Designing a minibinder for a Bacteroidota thioesterase domain

The starting design is a 92-residue minibinder that lays two helices against a thioesterase domain-containing protein from Bacteroidota. Every structure and outcome here comes from computer prediction, with nothing measured at the bench.

Target sequence: MDRLEQLKQFIGKEFDQSPSPFMKWLNPIVVSVEEGQLEFQYTVRAEWLNPVGNLHGGVTAAIVDDIIGATMFSLNENSFITTINNVIDYFSTAKENDNIVAETKIIKRGKQFVNAQCEIWNADKTRLIARGTSNLFKINN

Starting binder: MSEEEQERRQREAERMMEVLEESLPNVLDDLFDDDDDGGMSAEEALRMAPQVLPAMLRLASQFGLDIPEARERLERIFRNFLEDHADELAHH

This is the structural model for those sequences.
Amino acid sequence: MDRLEQLKQFIGKEFDQSPSPFMKWLNPIVVSVEEGQLEFQYTVRAEWLNPVGNLHGGVTAAIVDDIIGATMFSLNENSFITTINNVIDYFSTAKENDNIVAETKIIKRGKQFVNAQCEIWNADKTRLIARGTSNLFKINN
Amino acid sequence: MSEEEQERRQREAERMMEVLEESLPNVLDDLFDDDDDGGMSAEEALRMAPQVLPAMLRLASQFGLDIPEARERLERIFRNFLEDHADELAHH
């Protein structure tokens, strides 16, 4: 089955068919799907907060890593994907019950190397929360 | 584990080692390819290149490769790449 078609079935819905227990725990709503370009929405939960009541930077980083993985899945390649690193810049915060939006794009797509970006925004996309850069390689199986 | 299962796992490991050896120069070539608008700068690529090897060794471990041997073989390839491309890398 085409991976992009699988993702598109969930537009407007929770992505509860993910094989990833971690993605199910994050519980994203799929907002838009294009090859190499995804948009997911999340609701900030109480357990995602740091001691002062703001979205924990570790959860922000985990969201970036997770949606980049889904973005790589959307490329519909028979490859093993390995993350080399993620670099996360933090610009603002979010609070319990905020909806936040993560959107991804591929910056560079080589034969076996990918550089991808993820931006996390508030719900109406007027305030940038974080920007992640992910570097990955692909190994053909 | 049966002898048949051992042989199968060993063949899979050997195939994966060959795939990694072929892949490392390709990943490095892609990393330093500057044809893309808005892509990674040469400075960013230089910072990233040393991280490729540890990431490949993490994958090698998943496939049961002998890590000291895999490291030695992949490090040789990495050094050869740097030597072959020294002038290009120095001008960035």

Among the residues discussed, those numbered 80 and above are the target's and the rest are the binder's. Helix 1 runs past target I139, F137 and F113 to the G110–Q112 loop, where S23, N26 and D30 form hydrogen bonds. Helix 2 crosses target strands bearing F80, I84, N85, N135 and F137. Each variant is built on the current lead, initially the starting design, and compared with it.

1. What does E22D+D30F+F32T+M48I do? E22 and F32 make no lasting target contact. D30 hydrogen-bonds to the backbone of target K111, Q112 and F113, and M48 rests against I84, N85 and N135. Prediction: The variant ranks far worse. F30 lies against K108, G110 and F113 without hydrogen bonding, N26 lets go of Q112, and I48 misses N85. A phenyl ring cannot supply the aspartate's bonds, a plausible cause, though the replacements are not separated.

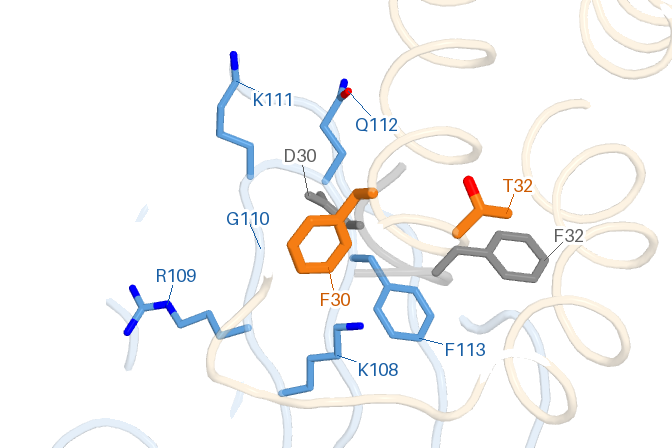
D30F and F32T near target K108–F113, with old side chains in gray, new ones in orange and target residues in blue. The close-ups each come from a single predicted structure, whose polar contacts are dashed; the text goes by what most predictions agree on, which may be fewer bonds.

2. How does L20A+Q51Y+M56Q+L59I fare? L20 touches target I139, Q51 hydrogen-bonds to N85, M56 meets F137, and L59 reaches both F137 and I139. Prediction: It underperforms badly in silico and cannot be placed reliably on the target. Shrinking L20 and making position 56 polar may strip cover from this hydrophobic patch.

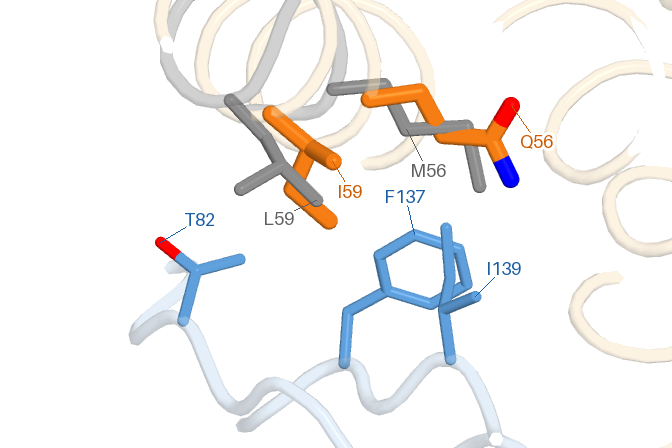
L59I and M56Q beside target T82, F137 and I139.

3. What happens with V27I+Q51L? In helix 1, V27 sits against target Q112, F113 and F137; in helix 2, Q51 bonds to N85. Prediction: Binding is predicted to be stronger, and this variant becomes the current lead. I27 keeps Q112 and F137, L51 only grazes I84 and N85, and V52 now meets F137. Added nonpolar surface may help the helices settle enough to outweigh the lost hydrogen bond, but neither replacement can be credited alone.

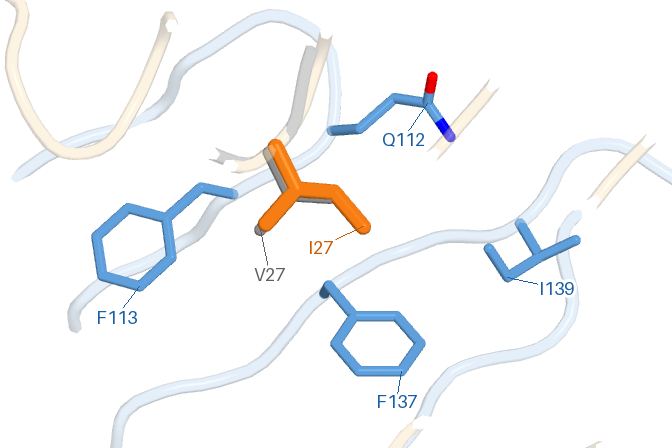
V27I among target Q112, F113, F137 and I139.

4. Where does V19L+D30S+M56W+R58T land? V19 skims target I139 and N140, D30 grips the loop, M56 touches F137, and R58 hydrogen-bonds to the T83 backbone. Prediction: Far below the current lead, with no dependable bound arrangement. Serine and threonine may be too short to reproduce the bonds of D30 and R58, and tryptophan could crowd F137.

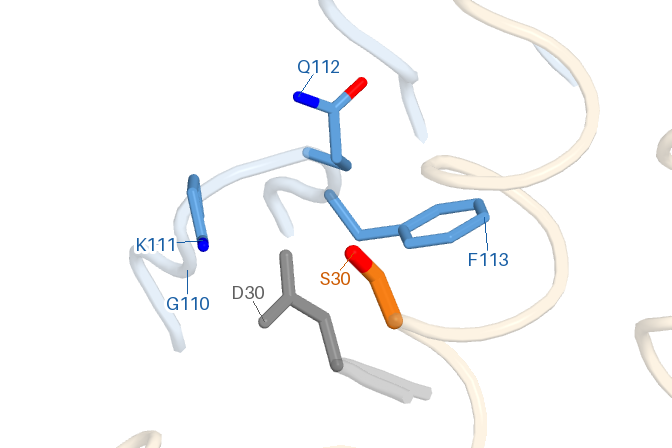
D30S at target G110–F113.

5. What is the effect of L20F+N26V+D30A+A55I? L20 contacts target I139, N26 bonds to Q112, D30 bonds to the loop backbone, and A55 faces I84 and F137. Prediction: The set is predicted to be very harmful, and the binder's position becomes uncertain. Valine and alanine side chains cannot hydrogen-bond, so the loop probably loses much of its hold on helix 1.

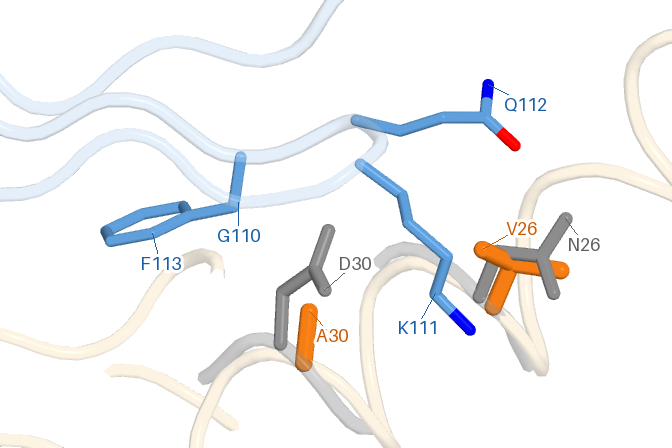
D30A and N26V near target G110–F113, with the variant overlaid on the earlier design's pose.

6. What comes of M16Y+V19L+D33E+A55L? M16 brushes target F80, and V19 brushes I139 and N140. D33 bonds through its backbone to K108, while A55 faces I84 and F137. Prediction: The ranking is essentially unchanged, so the current lead stays. Y16 settles against F80, L55 also reaches T82, and E33 keeps the backbone bond. However, R58 loses its bond to T83 and M48 leaves N85, so gains and losses may cancel.

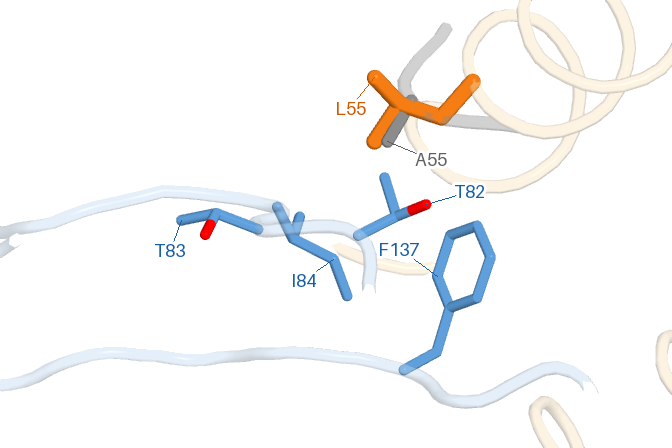
A55L facing target T82, T83, I84 and F137.

7. How does L31I+D37G+G38V+M48L compare? L31 leans on target F113, loop residues D37 and G38 have no persistent partner, and M48 touches I84, N85 and N135. Prediction: It outperforms the current lead in silico and takes its place, carrying all these replacements forward. I31 retains F113, V38 grazes I107, and L48 trades N85 for F113 while L51 picks up N85. Leucine may close the hydrophobic surface around F113 better, although the reshaped binder loop could also contribute.

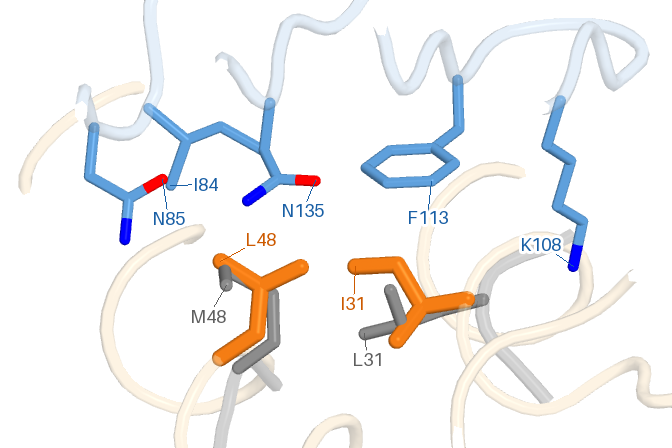
M48L and L31I with target I84, N85, K108, F113 and N135.

8. What follows from R15Y+D30W+I31E+V52L? R15 has no regular target contact, D30 holds the loop, I31 touches F113, and V52 touches F137. Prediction: Predicted binding is much weaker, and no trustworthy placement emerges. Tryptophan probably cannot reproduce the aspartate's bonding, and glutamate would put a charge against the F113 ring.

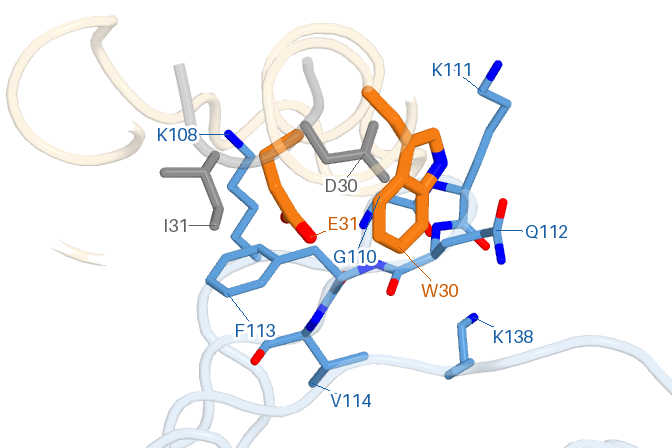
D30W and I31E near target K108 and G110–V114, with the variant overlaid on the earlier design's pose.

9. What does L20M+M40F bring? L20 lies against target I139, and M40, in the binder's loop, lies against F113. Prediction: The pair is predicted to be harmless but no improvement, and is not kept. F40 touches both F113 and N115, while M20 drifts out of contact, L48 leaves I84 and L59 leaves F80. The contact between L20 and I139 appears dispensable here.

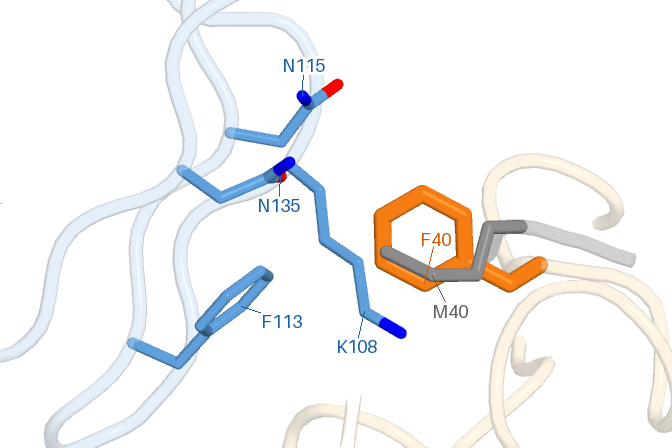
M40F beside target K108, F113, N115 and N135.

10. How does the complex respond to D30Y+L48E+M56L+R58P? D30 bonds to the target loop, L48 touches I84, F113 and N135, M56 meets F137, and R58 bonds to T83. Prediction: The variant is predicted to destabilize the complex severely, leaving its geometry unresolved. Losing the aspartate, placing a charge among hydrophobic residues and putting proline in helix 2 could each be responsible.

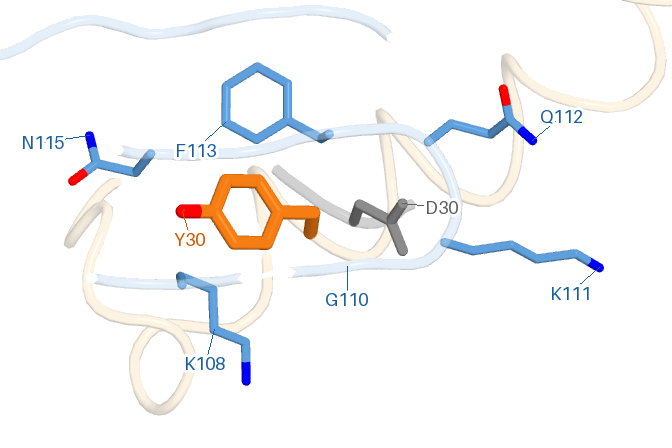
D30Y near target K108, G110–F113 and N115.

11. What about D33S+L59V? D33 uses its backbone to bond to target K108, and L59 spans F80 and I139. Prediction: The variant ranks level with the current lead, which is retained. S33 makes the same bond, as expected when the main chain supplies it. V59 keeps F80 and exchanges I139 for T82 and F137, suggesting that this patch accepts different nonpolar shapes.

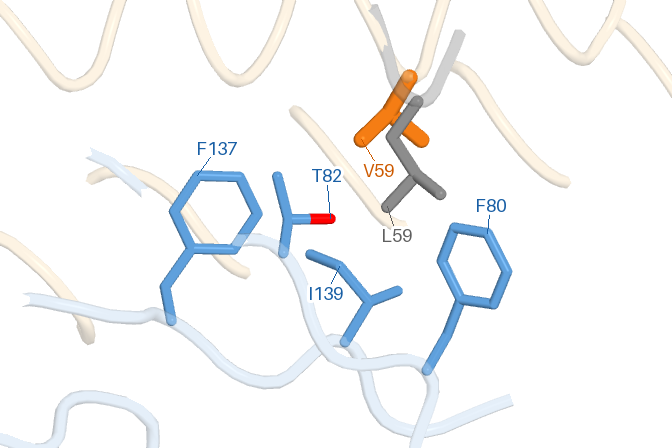
L59V against target F80, T82, F137 and I139.

12. What results from R15K+S23F+M40I+A55V? R15 makes no sustained target contact, S23 hydrogen-bonds to Q112, M40 touches F113, and A55 faces I84 and F137. Prediction: It ranks much worse. I40 and V55 keep their positions' partners, and F23 lies against Q112 and I139. The serine's bond is gone, however, and N26 loses Q112 while L20 loses I139. The bulky ring may push helix 1 out of place, though S23F is not tested alone.

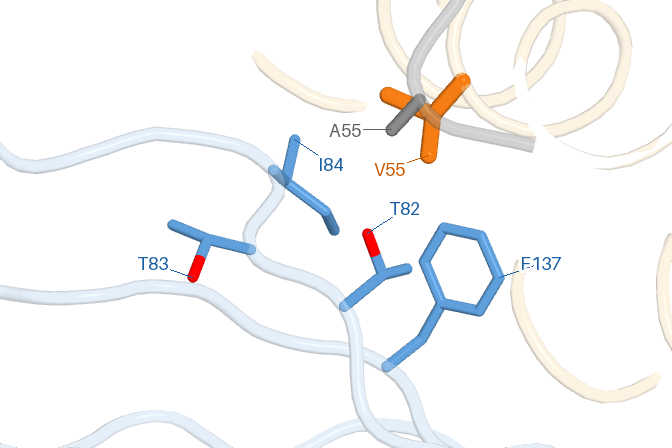
A55V facing target T82, T83, I84 and F137.

13. How do M40F+L59V work together? M40 contacts target F113, and L59 contacts F80 and I139. Prediction: The combination is predicted to be neutral, and is set aside. F40 adds N115, V59 moves to T82 and F137, and I27 gains F113, but L48 and L51 lose I84 and N85, respectively. The packing seems to be redistributed without net benefit.

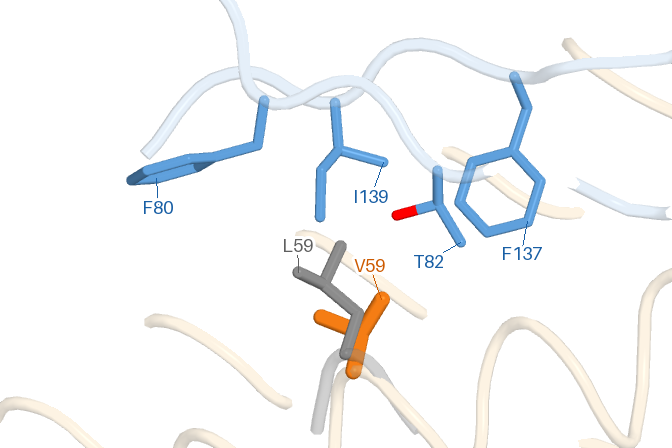
L59V with target F80, T82, F137 and I139.

14. What does M40F+Q62E do to the ranking? M40 rests on target F113, whereas Q62 has no stable partner on the target. Prediction: Little changes, and the current lead stands. E62 stays out of contact, F40 again reaches F113 and N115, and I27 gains F113. L48 loses I84, as in every variant containing M40F, which may offset the ring's extra contact.

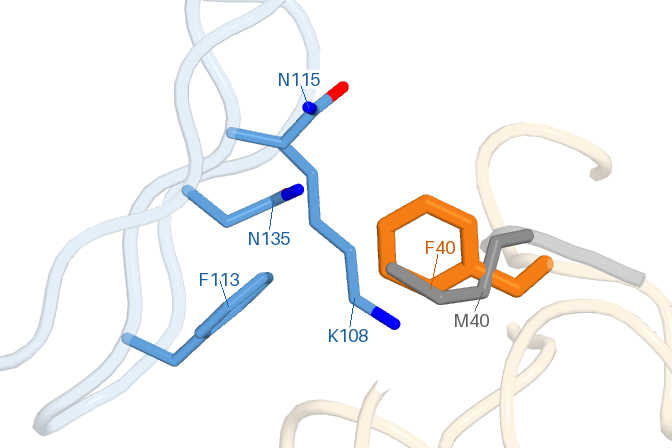
M40F next to target K108, F113, N115 and N135.

15. How does D30N+L48I perform? D30 bonds to the K111–F113 backbone near target K108, and L48 touches I84, F113 and N135. Prediction: Predicted binding is weaker, though the drop is smaller than with the other variants that replace D30. N30 preserves the hydrogen bonds but no longer lies against K111, and I48 misses F113. The aspartate's negative charge may matter near these lysines, or isoleucine may fit less well; this pair cannot distinguish the two.

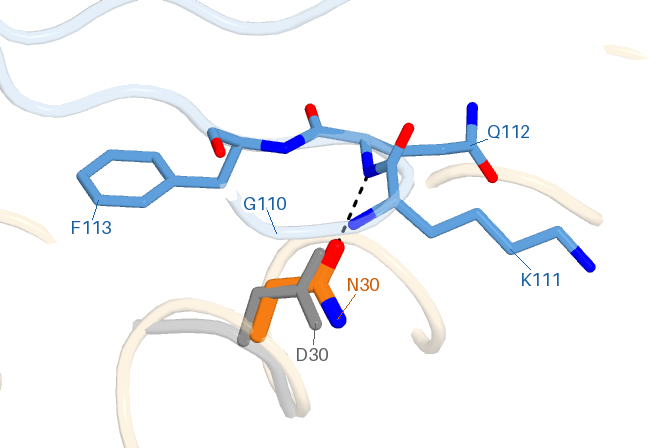
D30N at target G110–F113.

16. What is the result of I27V+D30M? I27 touches target Q112 and F137, and D30 hydrogen-bonds to the loop. Prediction: The variant underperforms by a wide margin in silico. V27 adds F113, and M30 lies against K108, G110 and F113, but the hydrogen bonds from positions 23, 26 and 30 disappear. New nonpolar contacts with I139 and F137 do not compensate. Those bonds coexist with V27 in the starting design, so D30M is the likelier cause.

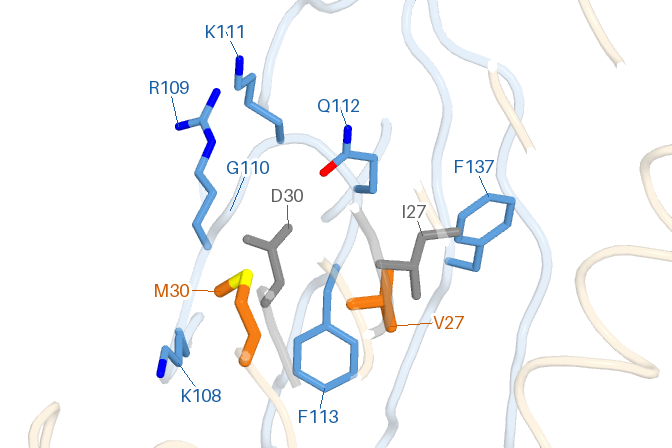
D30M and I27V near target K108–F113 and F137.

17. Where does V19L+D33S+L59V+S61A rank? V19 lightly touches target I139 and N140, D33 bonds through its backbone to K108, L59 meets F80 and I139, and S61 has no consistent contact. Prediction: About even with the current lead, which remains in place. L19 sits more fully against I139, S33 keeps the bond, V59 touches F80, T82 and F137, and A61 stays clear. These positions seem tolerant of modest changes.

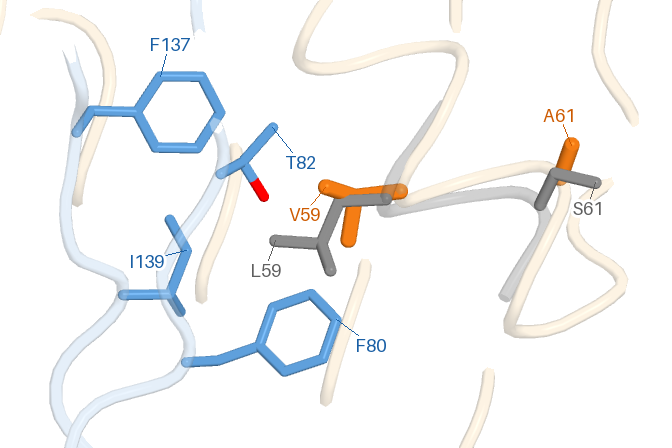
L59V and S61A with target F80, T82, F137 and I139.

The best design overall is variant 7, which carries V27I+L31I+D37G+G38V+M48L+Q51L. It ranks far better than the starting design, and its interface is predicted with confidence.

Final binder: MSEEEQERRQREAERMMEVLEESLPNILDDIFDDDDGVGMSAEEALRLAPLVLPAMLRLASQFGLDIPEARERLERIFRNFLEDHADELAHH

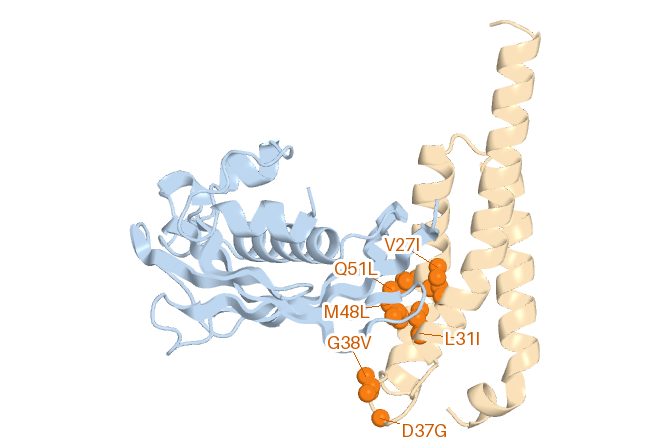
The whole final complex, with the target in pale blue, the binder in pale orange and side chains that differ from the start as orange spheres.

What does this target want from a binder? The predictions favor a polar grip on its K111–F113 backbone, best supplied by aspartate at binder position 30, with S23 and N26 bonding to Q112. Every variant that replaces D30 ranks worse, although each carries other replacements too.

Beside that grip, the predictions favor aliphatic side chains over the target's strands: I27, V52, A55 and M56 around F137; I31, M40 and L48 around F113; and L51 by N85. R58 bonds to the T83 backbone, and L59 and F63 cover F80. Positions 19, 20, 40, 55 and 59 accept some other nonpolar residues without a predicted gain, and position 33 tolerates serine or glutamate, probably because its bond uses the backbone.

The predictions argue most strongly against trading the hydrogen bonds at the target's loop for hydrophobic bulk. With less certainty, since these replacements only appear alongside a change to D30, they also discourage charges at positions 31 and 48 and proline within helix 2.